A tryptophan sits in the middle of the binding site on this target, a DUF4393 domain-containing protein from the Terrabacteria group. Its indole ring projects from a mostly helical surface, which a 92-residue minibinder covers with its first and fourth helices.

The target sequence is: MENKDKIYEMEINSGGIGGKLRIQNSNNRVLAKIGDVLLDKLNYYRWNNAVNFFDKYEQKKAKRSLIGKETPLPPKFLFEILGNAFMEEEDDVQDLWANLLSNWQFAENRTDIAMVFIEILKNLSKNEIRILSAIHRSSDGNQIRNDKNSYVDGNVVREYLSLSKEEYELAMLNLFRLYCCEGFHQETSAMYFGDIPIQANGGIEKFRITALGYKLLDMIFEKD

The starting binder is: SFGQYMAIGDLAFDYAYAKSKEEQRIIANLMDDALNKAKDDTKDPEIKALDKEAIKLINKVINEDLSDDEAKETVELALKIVFKTLRTIRNQ

Co-folded model of the target and the binder:
Amino acid sequence: MENKDKIYEMEINSGGIGGKLRIQNSNNRVLAKIGDVLLDKLNYYRWNNAVNFFDKYEQKKAKRSLIGKETPLPPKFLFEILGNAFMEEEDDVQDLWANLLSNWQFAENRTDIAMVFIEILKNLSKNEIRILSAIHRSSDGNQIRNDKNSYVDGNVVREYLSLSKEEYELAMLNLFRLYCCEGFHQETSAMYFGDIPIQANGGIEKFRITALGYKLLDMIFEKD
Amino acid sequence: SFGQYMAIGDLAFDYAYAKSKEEQRIIANLMDDALNKAKDDTKDPEIKALDKEAIKLINKVINEDLSDDEAKETVELALKIVFKTLRTIRNQ
């Protein structure tokens, strides 16, 4: 019984190579890699998630009447988003990735900072996403953008989402680290040490959405 | 089978990231070979129709003098068909 899994290497030769390449090129390492049993199990998981993701992306285009209006996507951004979507099994998180792809593809002014949004989204856990979703759905989000004296009340958000203090703190500290949110401060409510005003930051209990945070919300949530 | 179309999808990724026209040519021919084998192996006429559609796109990449952007866009369209095929198989 002869070996049926024989793998041929492509010969790399910088001269007089036409005939030899044709003989060596008949067997490609890509096919052997794809045929690996362990890779096949991982690839099934990834491709099943990718099909779920693709369905969401197609549905979002259909809801906005964008089917057939697609422009080509730069492969770099497309395959970075797909790579993350391949490994995502949570339906709500897949939805955010599908939003990112569709919103970026049809944005009037595509930005070169799409990789920043990819990196932020990769680093969000379930509780950060729930907080951002609640803020996005609230009309207070627009007011905070337009009125620097406005803030989000962290206790209201925590209670609305039924988060423990520990869950809320960890999620908000990560949103601060990613610079999606920042502590609210207002000079007119400054604390004093003697005659010297000390500006108090609100921390996670009083916070604002940053300019970066607002652009993230525009990119990862559904448009009407 | 599902595995065959996963392999074809992976080749589309490899095409997009290929570093030379020679690698692109090799990958496109591998995609054509894999698609024709999958088409011959399936008995489902819906899947066979999707295979024929993808084969036409890959043959365009192989046989026509497309720009690099045009070729990659055509492979992207073939990948879209692969997603539809995988979905169809899963729904059976």
């Amino acid at each position: 019984m002869e070996n049926k899994d024989k793998i041929y290497e492509m010969e790399i030769n910088s001269g007089g190579i036409g005939g030899k390449l044709r003989i060596q090129n008949s067997n490609n390492r890509v096919l052997a890699k794809i045929g690996d049993v362990l890779l096949d199990k991982l690839n099934y998981y990834r491709w099943n998630n990718a099909v779920n993701f693709f369905d969401k992306y197609e549905q979002k285009k259909a809801k906005r009447s964008l089917i057939g209006k697609e422009t080509p996507l730069p492969p770099k951004f497309l395959f970075e988003i797909l790579g993350n979507a391949f490994m995502e099994e949570e339906d709500d998180v897949q939805d955010l990735w599908a939003n990112l792809l569709s919103n970026w593809q049809f944005a009037e002014n595509r930005t070169d900072i799409a990789m920043v949004f990819i990196e932020i989204l990769k680093n969000l856990s379930k509780n950060e996403i729930r907080i951002l979703s609640a803020i996005h759905r609230s009309s207070d989000g627009n007011q905070i953008r337009n009125d620097k004296n406005s803030y989000v009340d962290g206790n209201v958000v925590r209670e609305y989402l039924s988060l423990s203090k520990e869950e809320y703190e960890l999620a908000m500290l990560n949103l601060f680290r990613l610079y999606c949110c920042e502590g609210f401060h207002q000079e007119t409510s400054a604390m004093y040490f003697g005659d010297i005003p000390i500006q108090a930051n609100g921390g996670i209990e009083k916070f604002r959405i940053t300019a970066l945070g607002y652009k993230l919300l525009d990119m990862i949530f559904e448009k009407d | 089978s599902f595995g065959q179309y996963m392999a074809i999808g992976d080749l589309a990724f490899d095409y997009a990231y290929a570093k030379s026209k020679e690698e692109q040519r090799i990958i496109a021919n591998l995609m054509d070979d894999a698609l024709n084998k999958a088409k011959d192996d399936t008995k489902d006429p819906e899947i066979k129709a999707l295979d024929k559609e993808a084969i036409k796109l890959i043959n365009k990449v192989i046989n026509e003098d497309l720009s690099d952007d045009e070729a990659k866009e055509t492979v992207e369209l073939a990948l879209k068909i692969v997603f539809k095929t995988l979905r169809t198989i899963r729904n059976q």

All structures and effects on binding described here are computed by a prediction model, not measured at the bench. Each variant is made from, and compared with, the best design so far, called the template. Mutations always refer to the binder.

The first variant, D10A, removes a helix 1 carboxylate that hydrogen-bonds to target Asn43 and Trp47. It is predicted to bind far worse, and the binder cannot be placed with confidence. A methyl group can make neither bond, which suggests that these polar contacts help anchor the helix.

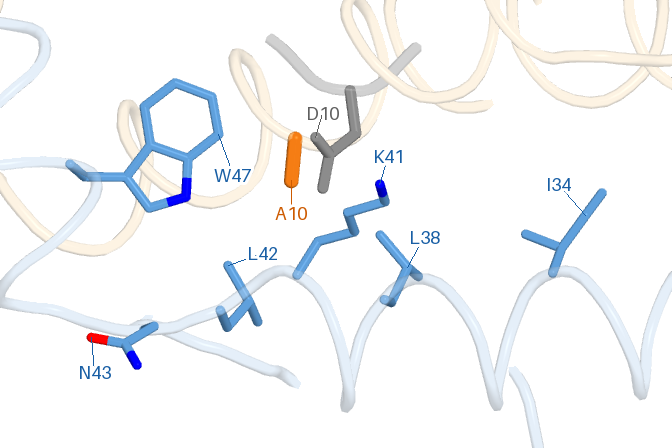
D10A near target Asn43 and Trp47, with the old side chain gray, the new one orange and target residues blue. The close-ups each come from a single predicted structure, whose polar contacts are dashed; only those that persist from model to model count as bonds in the text.

Next door, G9Q adds a long side chain where glycine only grazes target Trp47. The mutation is computed to be strongly unfavorable. No reliable arrangement of the complex emerges, perhaps because the helix passes too close to the indole to admit a glutamine.

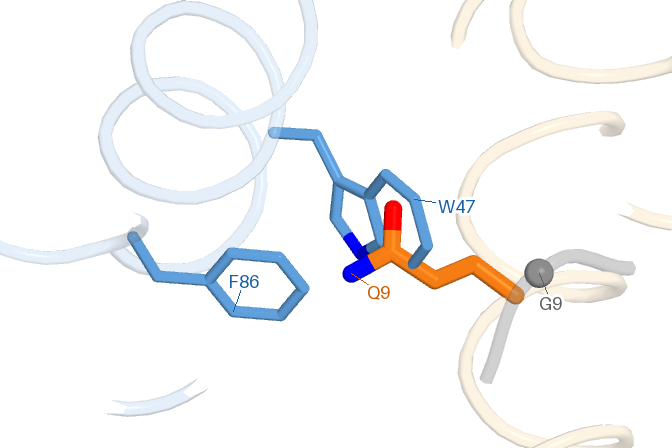
G9Q superimposed on the template's pose, with target Trp47 and Phe86.

F2I exchanges a ring that rests against target Tyr44 for a branched aliphatic group. Predicted binding is essentially unchanged, so the template stays. Ile2 still meets Tyr44, and although a few contacts with target Asn43 and Trp47 drop out elsewhere, an aromatic ring seems optional here.

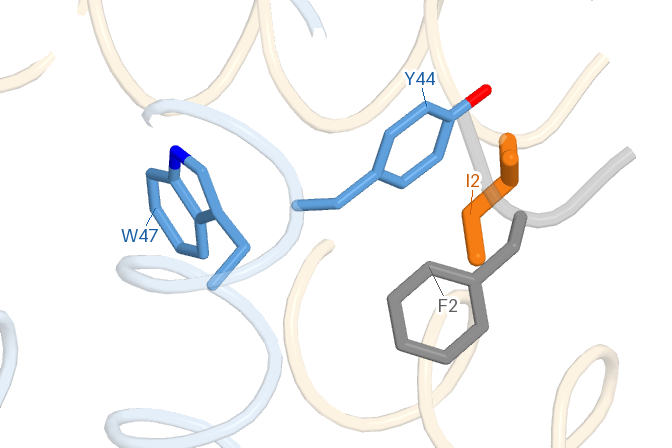
F2I beside target Tyr44 and Trp47.

On helix 4, L79F enlarges a leucine lying against target Trp47 and Phe79. This variant underperforms in silico. Its placement is uncertain, but a rigid ring may fit less easily than leucine among the target's own rings.

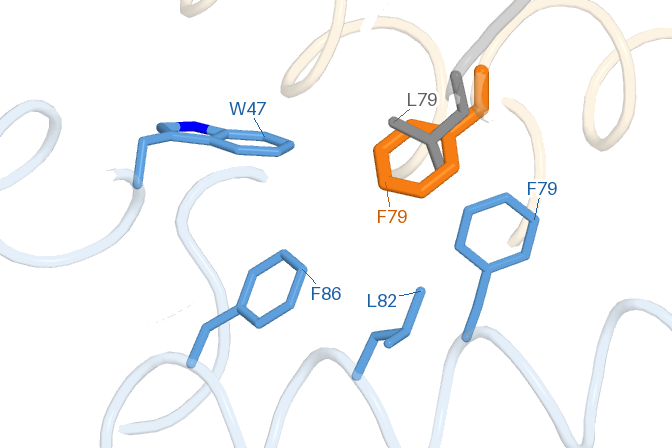
L79F with target Trp47, Phe79, Leu82 and Phe86.

F2V and F13W come together, altering the contact with target Tyr44 and a phenylalanine nestled among target Trp47, Phe79, Leu82 and Phe86. The pair is expected to reduce affinity sharply and yields no dependable binding geometry. Crowding by the larger Trp13 is plausible, although neither mutation is tested alone.

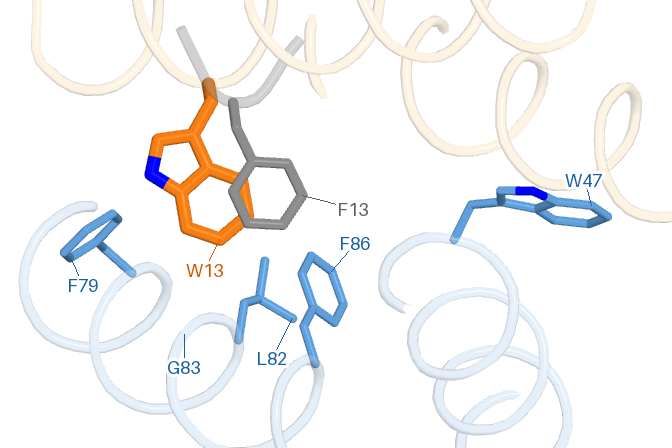
F13W among target Trp47, Phe79, Leu82, Gly83 and Phe86.

F83L trims a helix 4 side chain that contacts target Trp47, Ala50, Phe54 and Leu82. The modelled interface improves greatly, and this variant becomes the template. Leu83 keeps Trp47, Ala50 and Phe54 as partners but leaves Leu82, and the binder shifts. A smaller group that is still hydrophobic probably lets the helix settle more comfortably, even at the price of a contact.

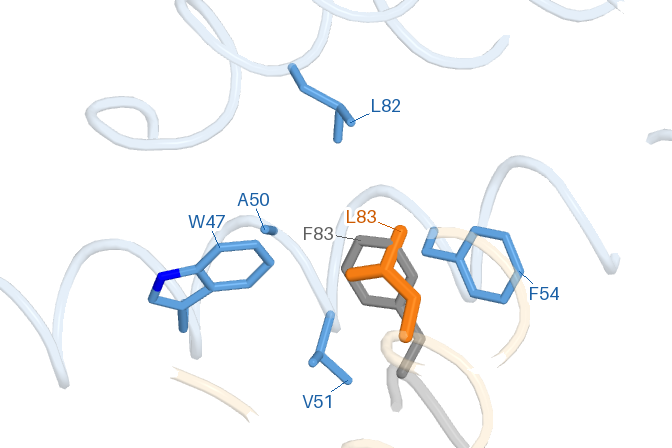
F83L with target Trp47, Ala50, Val51, Phe54 and Leu82.

In the new template, L86M puts a flexible, unbranched chain where leucine touches target Trp47 and Val51. The change is computed to be neutral and is not kept. Met86 reaches the same partners, while the binder moves and its Lys84 parts from target Phe54. Either aliphatic shape appears adequate.

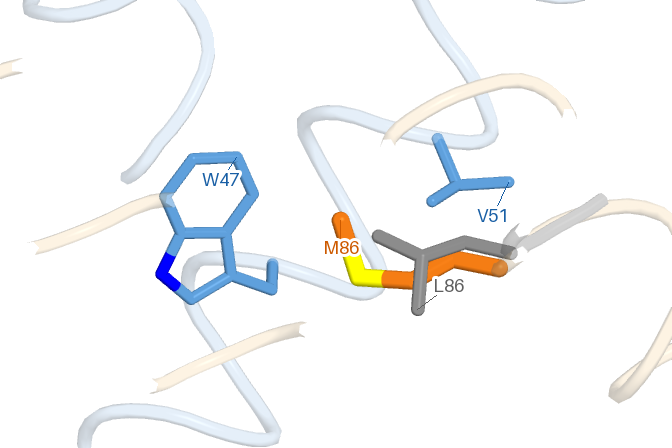
L86M next to target Trp47 and Val51.

L83N replaces the leucine facing target Trp47, Ala50 and Phe54 with an amide of similar size. The variant is predicted to bind much worse, with no trustworthy docked position. Burying an amide costs its hydrogen bonds to water, and this nonpolar patch presumably offers little in return.

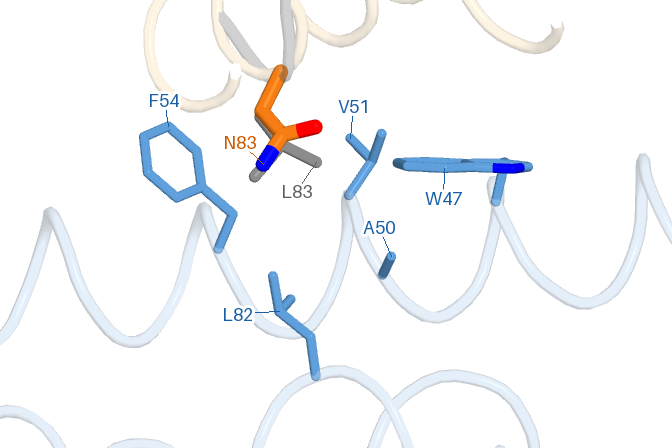
L83N overlaid on the template's pose, near target Trp47, Ala50 and Phe54.

M6A shortens a methionine that stretches across target Asn43, Tyr44 and Trp47. In silico it performs on a par with the template, which is retained. Ala6 touches only Trp47, but the binder repositions and its Phe2 now reaches that ring too, possibly making up for the loss.

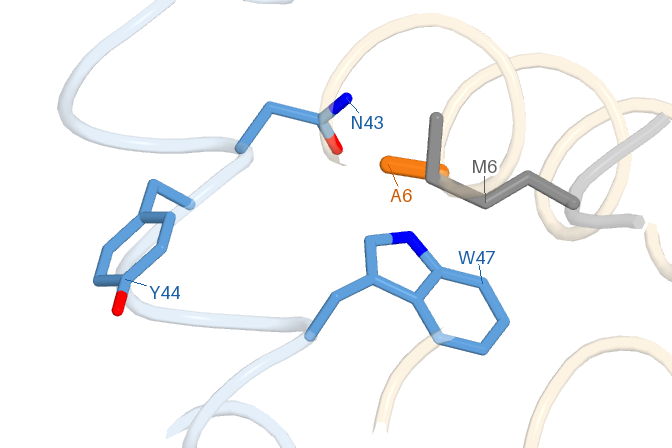
M6A with target Asn43, Tyr44 and Trp47.

Another variant combines G9A with D10A. Gly9 lies beside target Trp47, while Asp10 in this template hydrogen-bonds to target Asn43 and Trp47 and forms a salt bridge with target Arg46. The modelled interface deteriorates severely, leaving no well-defined complex. Since D10A alone does similar harm in the starting design, the result says little about whether position 9 accepts alanine.

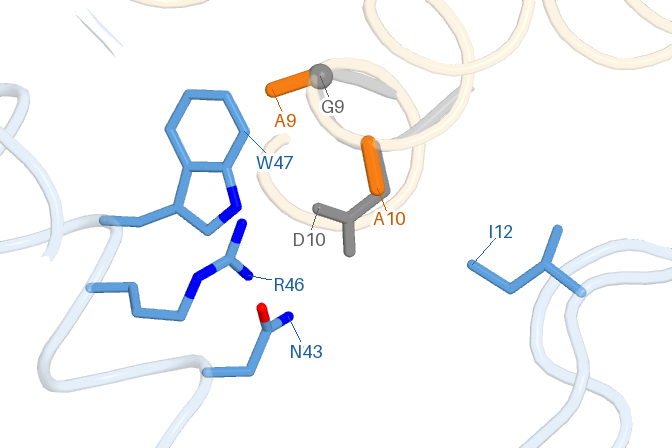
G9A and D10A mapped onto the template's pose, with target Asn43, Arg46 and Trp47.

E76Y places an aromatic ring where a glutamate leans on target Leu78. It outperforms the template in silico and is carried forward alongside Leu83. Tyr76 spans target Leu78, Phe79 and Leu82, a hydrophobic surface that likely suits a ring better than a carboxylate. As the binder shifts, its Phe13 gains target Gly83 and its Asp69 gains target Pro75, while its Leu79 and Lys84 lose target Phe79 and Phe54, respectively.

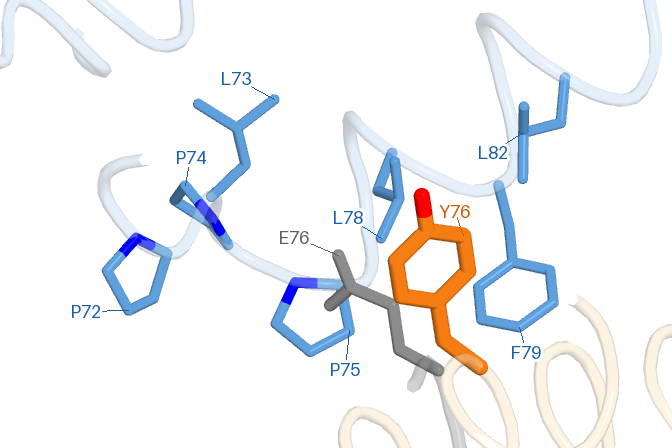
E76Y with target Pro75, Leu78, Phe79 and Leu82.

L86Y brings a tyrosine to the position where leucine covers target Trp47 and Val51. Weaker binding is predicted. Tyr86 preserves both contacts and adds a hydrogen bond to target Asn48, but binder Arg90 loses its bonds to the Asn48 backbone and target Asn52, along with its contact with Val51. The bulky ring may win its new bond by displacing a neighbor.

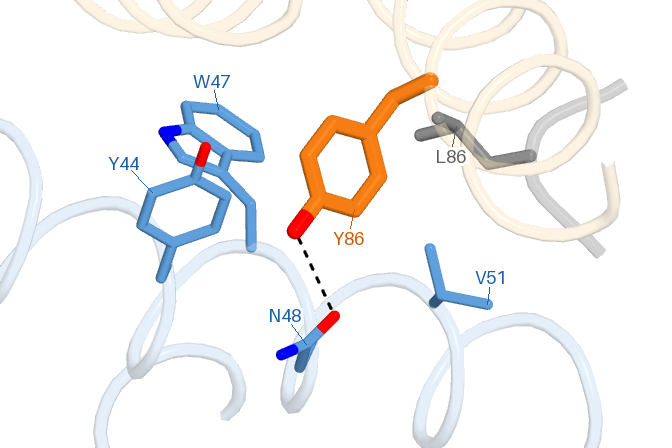
L86Y near target Tyr44, Trp47, Asn48 and Val51.

D10N neutralizes the aspartate that pairs with target Arg46 and hydrogen-bonds to target Asn43 and Trp47. Little change in affinity is expected, and the template keeps Asp10. With the binder repositioned, Asn10 makes both hydrogen bonds without the salt bridge. Set beside the alanine result, this implies that hydrogen bonding matters more here than charge.

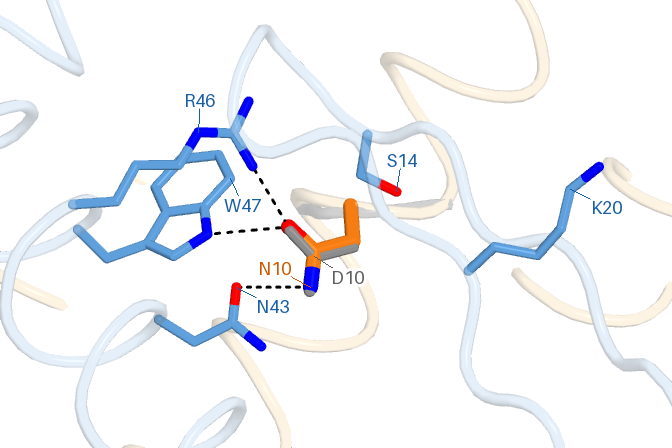
D10N with target Asn43, Arg46 and Trp47.

N36Q lengthens an amide on helix 2 that has no persistent contact with the target. The variant is predicted to bind about as well as the template and is set aside. Gln36 also stays clear of the interface, the likely reason for its indifference.

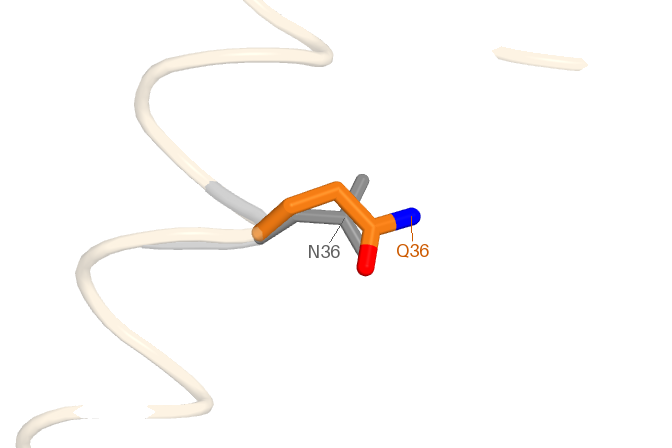
N36Q, with the template binder overlaid on the new pose and no target residue near enough to draw.

A16L extends a small helix 1 side chain that abuts target Phe79. This mutation is computed to be unfavorable. Leu16 still touches Phe79, and binder Leu79 regains it, but binder Tyr17 loses both that ring and a hydrogen bond to target Glu80. The added bulk seems to come at the adjacent tyrosine's expense.

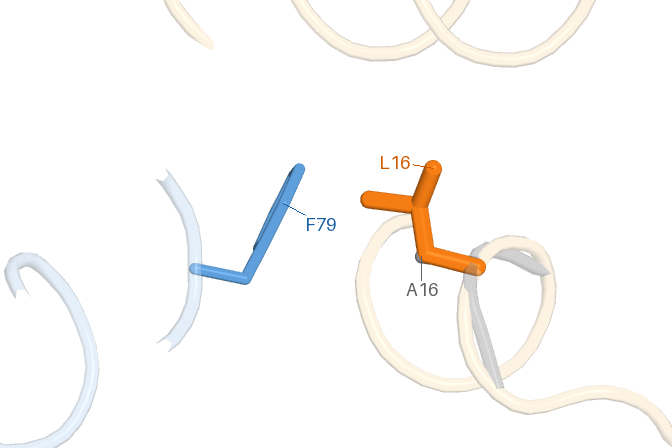
A16L beside target Phe79, with the template binder superimposed on the new pose.

R90S removes an arginine that hydrogen-bonds to target Asn48 and Asn52, lies against target Val51 and forms a salt bridge with target Asp55. Modelled affinity holds roughly steady, and the template is unchanged. The binder shifts and Ser90 merely brushes Asn48, so the contacts do not explain why so little is lost.

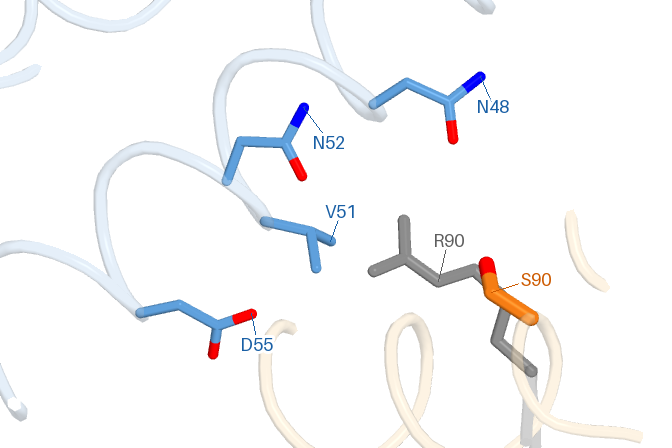
R90S with target Asn48, Val51, Asn52 and Asp55.

L83E introduces a charge where leucine now contacts target Trp47, Ala50, Phe54 and Phe86. The variant underperforms by a wide margin in silico and has no convincing bound arrangement. As with asparagine, the probable cost is stripping water from a polar group in a hydrophobic pocket.

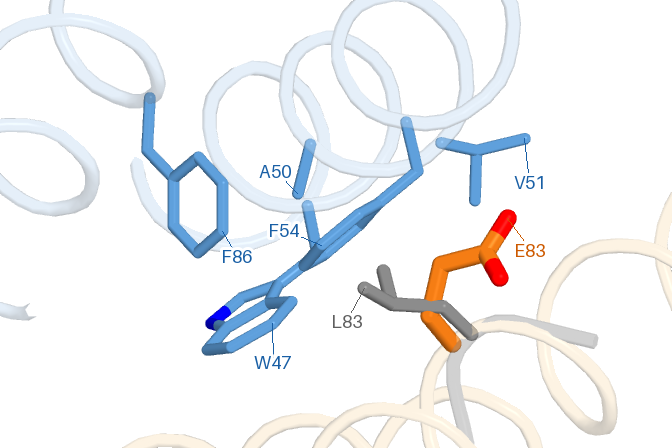
L83E among target Trp47, Ala50, Phe54 and Phe86.

E73Y and K80M together replace two charged residues on helix 4. Glu73 only skims target Leu73 and Pro75, while Lys80 lies on target Phe54, near the like charge of target Lys61. The pair is expected to enhance affinity, and both are kept. In the shifted complex, Tyr73 meets target Pro72 and Leu78, Met80 meets target Phe54 and Leu82, and binder Lys84 returns to Phe54. Wider nonpolar coverage and relief of repulsion may both contribute, but their shares cannot be separated.

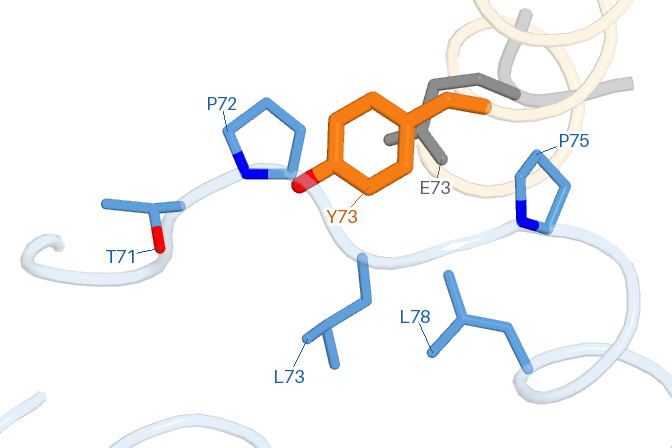
E73Y with target Thr71, Pro72, Leu73, Pro75 and Leu78.

This last variant is the best overall. It carries E73Y, E76Y, K80M and F83L, has a confidently modelled interface, and is predicted to bind far better than the starting design.

Its sequence is: SFGQYMAIGDLAFDYAYAKSKEEQRIIANLMDDALNKAKDDTKDPEIKALDKEAIKLINKVINEDLSDDEAKYTVYLALMIVLKTLRTIRNQ

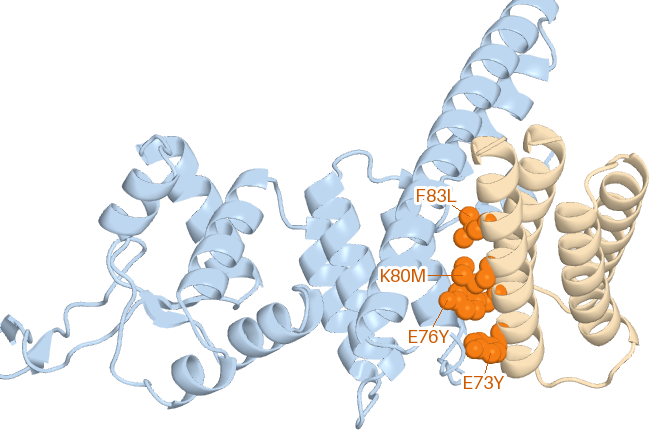
The whole final complex, with the target pale blue, the binder pale orange and side chains that differ from the start as orange spheres.

The predictions favor a binder that surrounds target Trp47 with closely fitted side chains and covers the hydrophobic surface formed by target Phe54, Leu78, Phe79 and Leu82. On helix 4, that means leucine at 83 in preference to phenylalanine, tyrosine at 76, tyrosine at 73 together with methionine at 80, and aliphatic residues at 79 and 86. On helix 1, it means aspartate or asparagine at 10 to hydrogen-bond with target Asn43 and Trp47, with Gly9, Phe13 and Ala16 retained. Binder positions 2, 6, 36 and 90 tolerate the single mutations tried. The predictions disfavor polar or charged groups at 83, loss of the hydrogen bonds at 10, aromatic rings at 79 or 86, and long side chains at 9 or 16.